# Replacements in a minibinder against an N-acetyltransferase

The target was an N-acetyltransferase from Erythrobacter aureus.

Target sequence: MKVERIEIERQNSADSGAYLAVGASGTEAGKLTWTLRDGARDAQHTIVPSHMRGHGIAARLVDALIEDARREGFTIIPSCSYVAAQFERHPEWADLRA

Starting binder sequence: SDRELERLIEEEARRAGNTNLDAADILHIARTPEEAERAMRHFPPSDRPFFEAMIRVLRAVAAQ

Folding the sequences together gives this model.
């Protein structure tokens, strides 16, 4: 565990948003961005800076998106390579796929 | 351990000239050579060197 804690913050706009992985100092450690498409969240980019690699941050960002989809009732378009691979690895998420 | 495996994958991928993917994150979607080959299909061709390096490491570890 390299940093004290990574927390996932949400930034939502009308037609887009992001999940931000943020360290204790407020430093952004990674992000997953989405745009709204016919009520679904189109997960387009998952980005982790090279100095933050090795901590599974992209996996944490996807988990937050999935938790929100279950809680809030939206579906996901897995446009990003990592998100698409996660859906293939998790057949139990199939009902969340748009 | 996952940290040792991560280090081996990252080292092998660096030798192949690809450092764009995070081994810790990819290990959440692929743990065997066969799983890594399936996962690779979701990524652009520019990421192939990472997956090929990862597969080499996974095979070497499995042979021990």
């Amino acid at each position: 565990m390299k940093v004290e804690r990574i927390e996932i913050e949400r930034q939502n706009s009308a037609d887009s948003g992001a999940y931000l992985a943020v360290g204790a100092s407020g430093t952004e450690a990674g992000k997953l961005t989405w745009t709204l498409r016919d009520g679904a969240r189109d997960a387009q980019h998952t980005i982790v800076p090279s100095h933050m690699r090795g901590h599974g941050i992209a996996a944490r960002l996807v988990d937050a998106l999935i938790e929100d989809a279950r809680r809030e009732g939206f579906t996901i378009i897995p446009s990003c390579s990592y998100v698409a691979a996660q859906f293939e690895r998790h057949p139990e998420w199939a009902d969340l796929r748009a | 351990s996952d940290r040792e495996l991560e280090r081996l994958i990252e080292e092998e991928a660096r030798r192949a000239g690809n450092t764009n993917l995070d081994a810790a994150d990819i290990l959440h979607i692929a743990r065997t050579p066969e799983e890594a080959e399936r996962a690779m299909r979701h990524f652009p061709p520019s990421d192939r060197p990472f997956f090929e390096a990862m597969i080499r490491v996974l095979r070497a570890v499995a042979a021990q």

All structures and binding changes described here were computed, and none was measured at the bench.

## Step 1: E10D, E35Q and S46E

In the starting binder, Glu35 formed a salt bridge with target Arg89, Glu10 grazed target Gly54, and Ser46 made no lasting contact. The three replacements were predicted to hurt binding and were dropped. Gln35 only brushed Arg89, Asp10 and Glu46 held nothing, and binder Arg41 gained a salt bridge to target Glu88. The lost ion pair may have mattered, but its effect was not isolated.

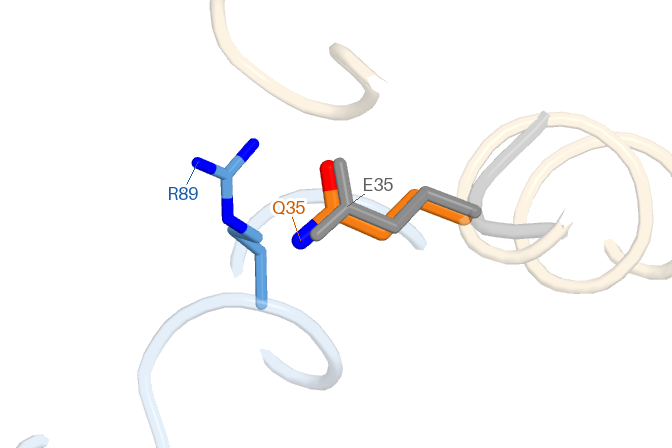
E35Q beside target Arg89, with the old side chain gray, the new one orange and target residues blue. Throughout, dashed lines are the polar contacts of just the one model drawn; the discussion ignores those that don't recur across predictions.

## Step 2: R3T, E6L and D25A

Binder Arg3 and Glu6 skimmed target Met1 and Gly54, respectively. Binder Asp25 hydrogen-bonded to the target backbone at Ile57, Ala58 and Ala59 and lay against Gly56, Ala58 and Tyr82. In the model, these replacements disfavored binding. Thr3 was free, Leu6 still skimmed Gly54, and binder Ile29 now reached target Arg89. Ala25 retained only the packing and main-chain hydrogen bond with Tyr82. The carboxylate had probably capped the start of a target helix, which a methyl group cannot do.

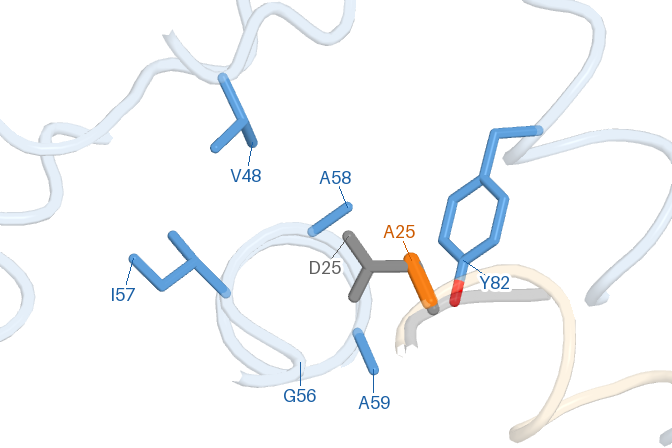
D25A with target Val48, Gly56, Ile57, Ala58, Ala59 and Tyr82.

## Step 3: R15K, E35Q and V61R

Binder Arg15 and Val61 had no stable target partners, while Glu35 paired with target Arg89. The modeled complex suggested tighter binding, and this variant became the parent sequence. Lys15 and Arg61 stayed off the interface, Gln35 scarcely reached Arg89, and binder Thr19 lost its backbone hydrogen bond to target Arg53. The contacts did not explain the gain, though the salt bridge appeared dispensable.

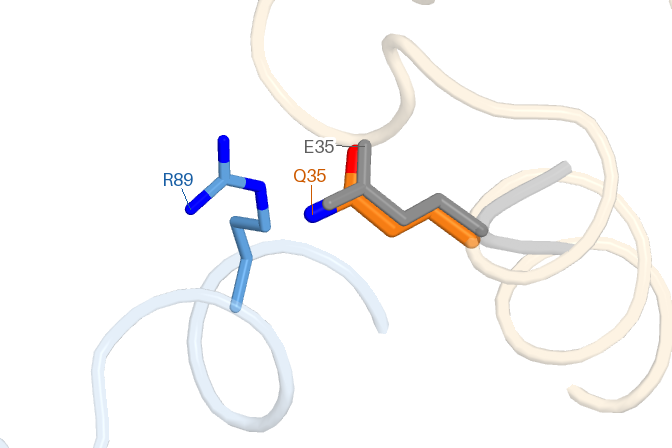
E35Q next to target Arg89.

## Step 4: E10D

Binder Glu10 had no persistent target contact at this stage. Engineered into the parent sequence, E10D greatly loosened predicted binding, and the binder could no longer be placed reliably. Aspartate suits a helix less well than glutamate, so the binder's first helix may have suffered.

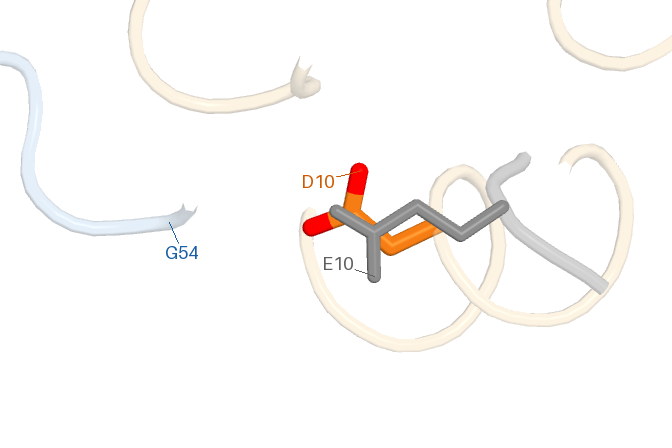
E10D near target Gly54.

## Step 5: D22N, I29V and R38L

Binder Asp22, in a loop, lay against target Arg53 and hydrogen-bonded to the Gly54 backbone. Ile29, on the binder's second helix, covered target Tyr82, Ala85 and Gln86, and binder Arg38 grazed target Glu88. Introduced together, the replacements severely compromised predicted affinity, leaving no trustworthy docking. Removing a charge beside Arg53 or shrinking a hydrophobic contact could each have contributed.

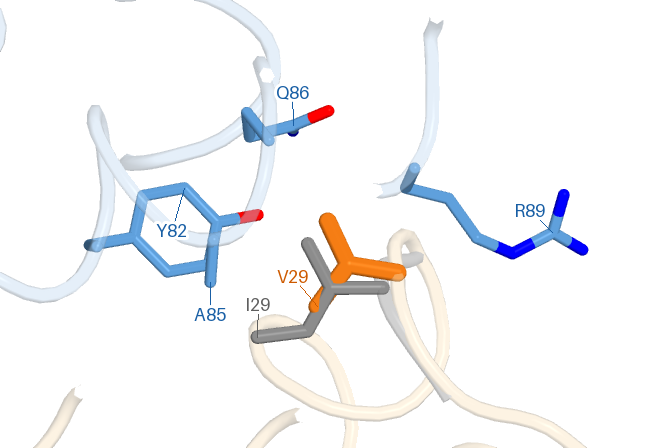
I29V laid onto the parent's pose, with target Tyr82, Ala85, Gln86 and Arg89.

## Step 6: E10D, N18Q and S46E

None of binder Glu10, Asn18 and Ser46 engaged the target consistently. The computed consequence for complex formation was a large loss. The new side chains were equally unengaged, so contacts offered no explanation, although E10D alone had already been costly in this parent sequence.

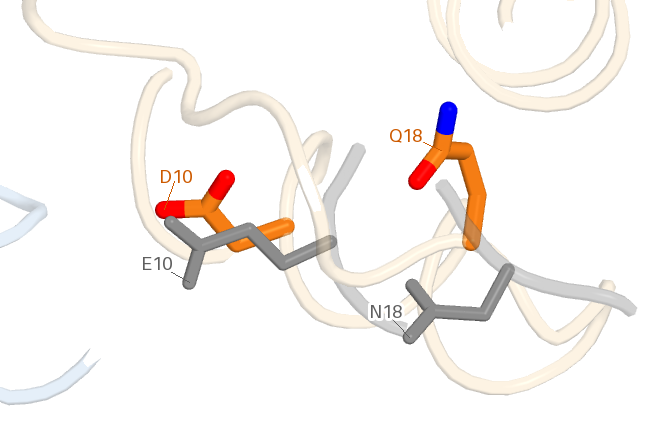
N18Q and E10D, with no target residue near enough to draw.

## Step 7: M54L

Met54 sat in the binder's fourth helix without a regular target partner. The M54L change was predicted to help binding and entered the parent sequence. Leu54 also stayed off the interface, but binder Thr19 regained its bond to target Arg53, binder Gln35 settled against target Arg89, and binder His42 stopped packing against target Glu88. Leucine may have acted indirectly, by adjusting how the binder's helices fitted together.

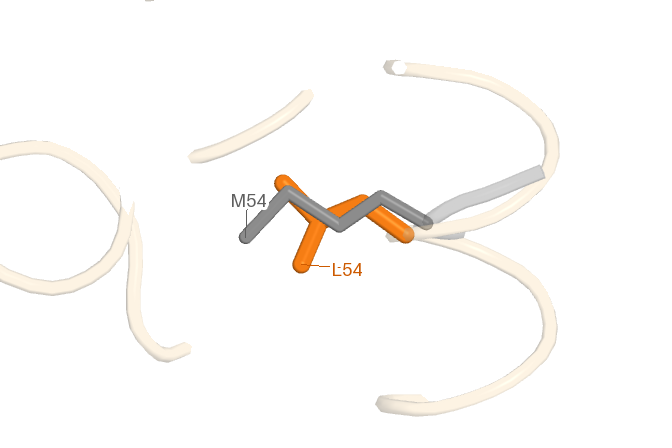
M54L, with no target residue within drawing distance.

## Step 8: R38N, A39D and H42K

On the binder's third helix, Arg38 rested on target Glu88 and Ala39 brushed it. Binder His42 lay across target Ser81, Ala84 and Ala85, with a backbone hydrogen bond to Ser81 and another hydrogen bond to Glu88. These replacements within the binding region strongly disfavored modeled binding, and no dependable complex emerged. Plausibly, Asp39 repelled Glu88 and lysine fitted the small alanines less well than a flat ring.

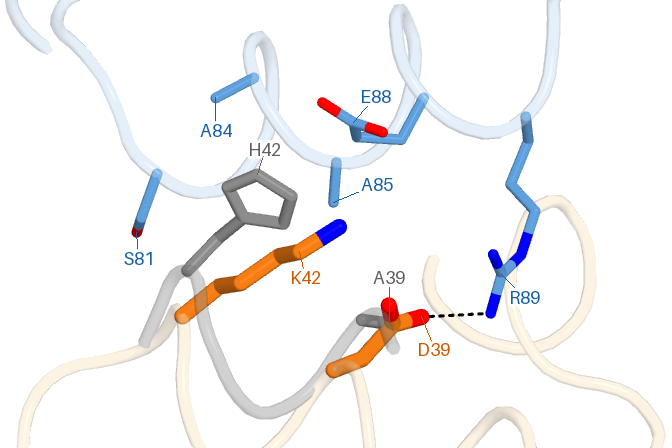
H42K and A39D with target Ser81, Ala84, Ala85, Glu88 and Arg89.

## Step 9: E10F, L21I and R38Y

In the binder, Glu10 was unengaged, Leu21 lightly touched target Arg53, and Arg38 leaned on target Glu88. Modeling suggested far looser binding than for the parent sequence, without a settled orientation. Losing the positive charge near Glu88 was one possible cause, and a beta-branched residue straining the loop was another.

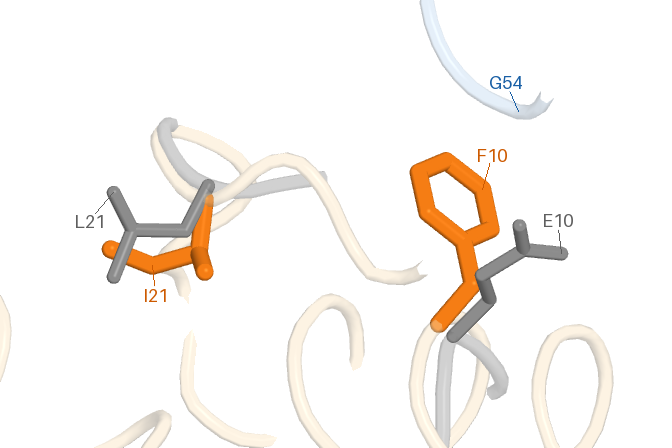
L21I and E10F superimposed on the parent's pose, near target Gly54.

## Step 10: D22N, D25E and Q35L

Binder Asp22 and Asp25 held the target backbone at Gly54 and at Ile57 to Ala59, respectively, while binder Gln35 lay against target Arg89. Built into the parent sequence, the replacements sharply weakened predicted binding, and the placement became uncertain. Glutamate kept the charge at position 25, but its extra methylene may have pushed the carboxylate out of register. The other replacements could share the blame.

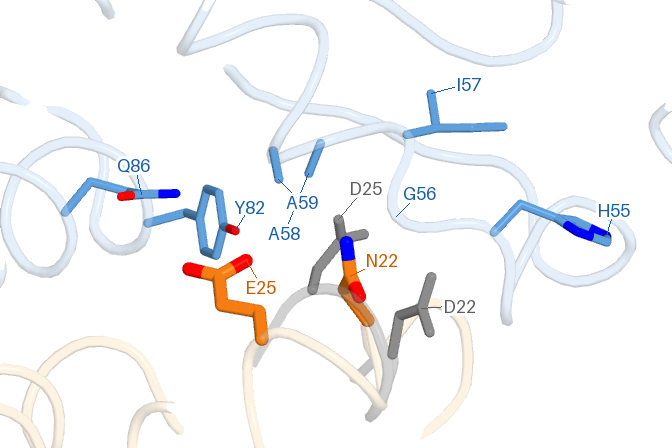
D25E and D22N on the parent's pose, with target His55 to Ala59, Tyr82 and Gln86.

## Step 11: T19P, R38Q and F43Y

Binder Thr19 made a backbone hydrogen bond to target Arg53, Arg38 met target Glu88, and Phe43 covered target Ser81 and Tyr82. Introduced into the binder, the replacements lowered predicted affinity. Pro19 only grazed Arg53, Gln38 skimmed target Glu88 and Arg89, and Tyr43 kept Ser81 alone. Binder His42 regained packing against Glu88, apparently too little to offset three thinner contacts.

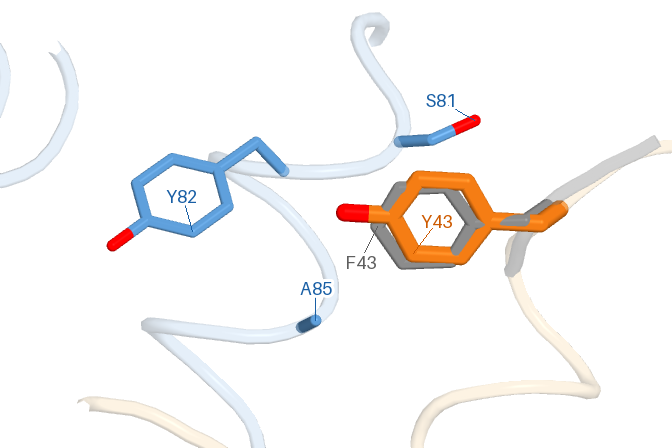
F43Y with target Ser81, Tyr82 and Ala85.

## Step 12: N20D, H42R and F43Y

Binder Asn20 had a backbone hydrogen bond to target Arg53, while binder His42 and Phe43 lined the target helix running from Ser81. The predicted effect on complex formation was a heavy loss, with no credible arrangement to inspect. Arginine may have been too long for the histidine's site, though the added acid and hydroxyl were also suspects.

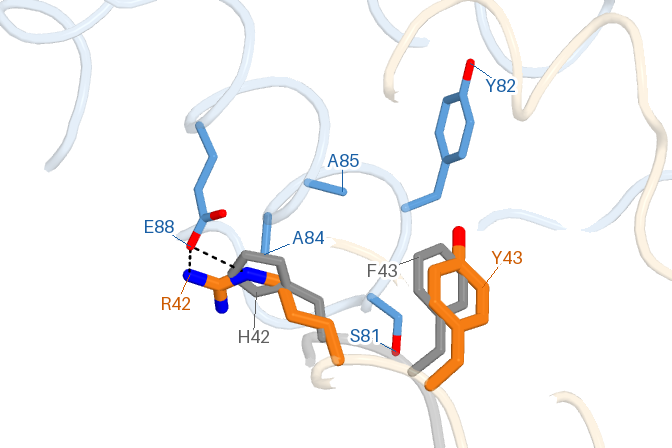
H42R and F43Y with target Ser81, Tyr82, Ala84, Ala85 and Glu88.

## Step 13: E10D, R38E and H42A

Binder Glu10 lacked a target partner, whereas Arg38 and His42 both contacted target Glu88. The change badly hurt computed binding and left the docking unresolved. Glu38 would have set like charges together, and Ala42 would have given up much of the ring's packing, so either could have contributed alongside E10D.

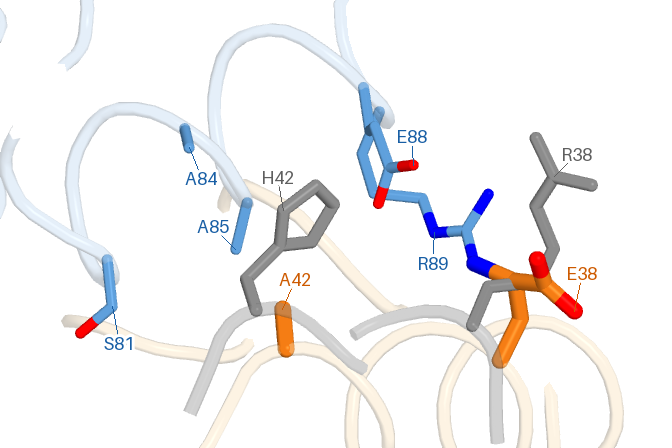
H42A and R38E facing target Ser81, Ala84, Ala85, Glu88 and Arg89.

## Step 14: Q35E, R38A and H42E

Binder Gln35 rested on target Arg89, and binder Arg38 and His42 shared target Glu88. These replacements were predicted to disfavor binding strongly, and no reliable interface remained. With two acids added and a base removed, this face of the binder probably repelled Glu88.

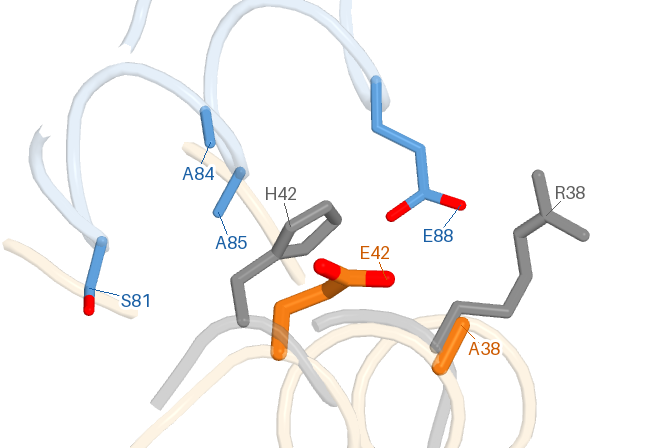
H42E and R38A laid onto the parent's pose, with target Ser81, Ala84, Ala85 and Glu88.

## Step 15: E10D, N18Q and A23G

Binder Glu10, Asn18 and Ala23, in the first helix, following loop and second helix, had no lasting target contacts. The modeled complex suggested tighter binding, and all three replacements entered the parent sequence.

Asp10 formed a salt bridge with target Arg53, Gln18 brushed that arginine, and Gly23 remained free. Binder Asn20 now hydrogen-bonded to the target backbone at Thr46 and Val48 and lay against Ile47, while binder Ala24 and Ile26 released target Gly54 and Tyr82. Every earlier variant containing E10D had lost ground, including one with N18Q, so context evidently mattered. Glycine may have let the loop rearrange, perhaps helped by binder Leu54, but no variant isolated this.

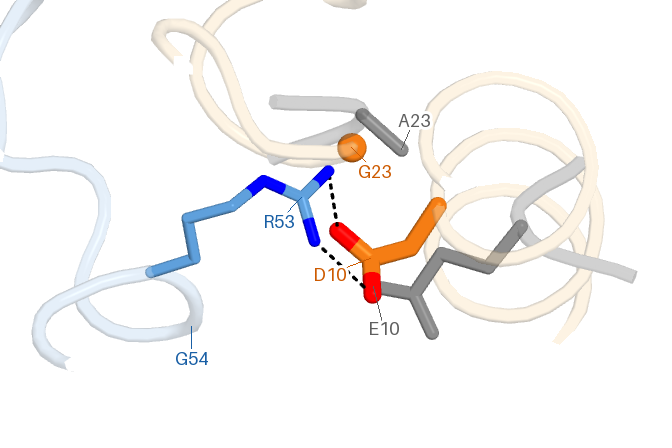
E10D and A23G with target Arg53 and Gly54.

## Step 16: D25S, H28I and P44Y

Binder Asp25 still gripped the target backbone at Ile57 to Ala59, His28 rested on target Ala59, and Pro44 grazed target Ser81. Engineered into the parent sequence, the replacements greatly loosened predicted binding, leaving its geometry doubtful. Serine was probably too short to reproduce the carboxylate's hydrogen bonds, and losing proline may have unsettled the binder loop carrying Phe43.

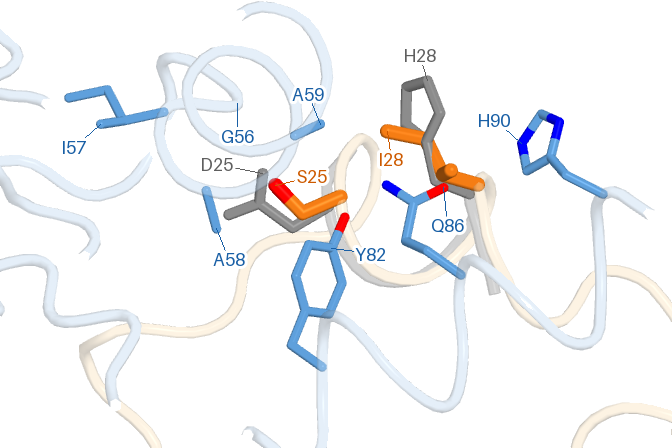
D25S and H28I on the parent's pose, with target Gly56 to Ala59, Tyr82, Gln86 and His90.

## Step 17: D10E, Q35E and H42F

Binder Asp10 paired with target Arg53, Gln35 hydrogen-bonded to target Arg89, and His42 to target Glu88. The replacements gave a much poorer expected affinity and no well-defined complex. Phenylalanine offered a ring without histidine's polar nitrogens, which may have mattered, although the two reversions clouded that reading.

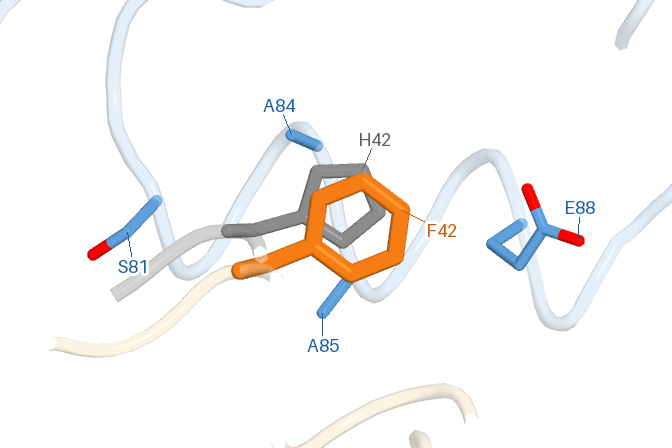
H42F with target Ser81, Ala84, Ala85 and Glu88.

## Step 18: L21F, R31K and A39R

Binder Leu21 lay against target Tyr82 and made a backbone hydrogen bond to target Arg53. Binder Arg31 skimmed target Arg89, and Ala39 just reached target Ala85 and Glu88. The computed consequence for complex formation was a large loss, with no convincing placement. Bulkier side chains at binder positions 21 and 39 may have crowded the interface.

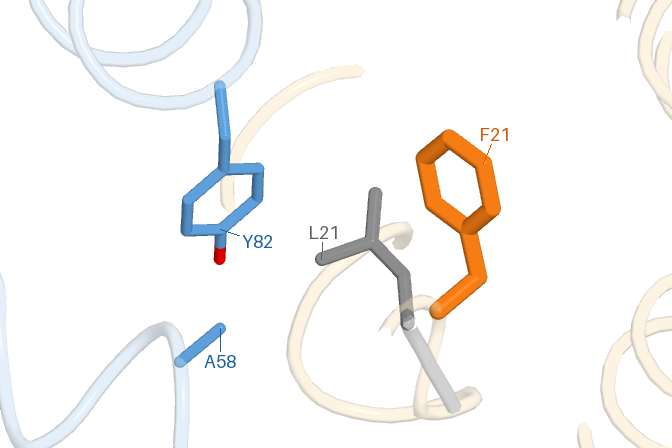
L21F superimposed on the parent's pose, with target Ala58 and Tyr82.

## What the predictions favor

The best design came from step 15 and carried E10D, R15K, N18Q, A23G, E35Q, M54L and V61R. Its predicted binding was far better than the starting design's, and its interface was modeled with confidence.

Final binder sequence: SDRELERLIDEEARKAGQTNLDGADILHIARTPEQAERAMRHFPPSDRPFFEALIRVLRARAAQ

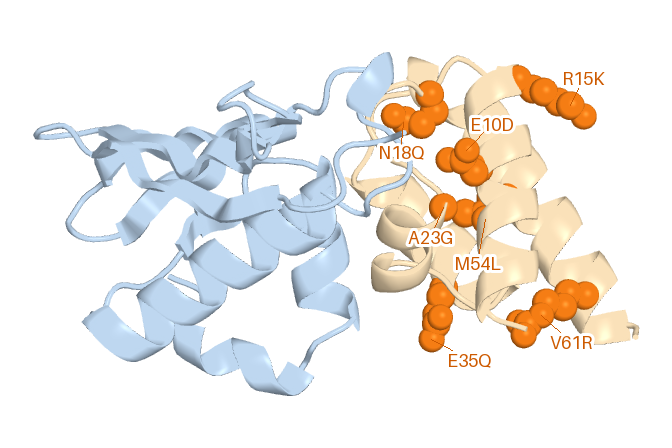
The final complex, with the target pale blue, the binder pale orange and side chains that differ from the start as orange spheres.

The predictions favored short polar side chains facing the target's backbone: binder Asp25 at Ile57 to Ala59, Asp22 at Gly54 to Gly56, and Asn20 at Thr46 and Val48. Binder Asp10 paired with target Arg53, but only in the final combination. Hydrophobic Leu21, Ile29 and Phe43 of the binder gathered around target Tyr82, and His28 covered target Ala59. On the binder's third helix, the favored arrangement put His42 over target Ala84 and Ala85, positive Arg38 beside target Glu88, and polar Gln35 against target Arg89.

The predictions argued against changing the length or charge of binder Asp25, replacing His42 or Arg38, placing acids opposite target Glu88, and adding bulk at binder positions 21 and 39. Each warning came from combined replacements, so none established a single cause. All the predicted gains left binder Asp22, Asp25, Ile29, His42 and Phe43 intact and altered residues at the edge of the interface or outside it.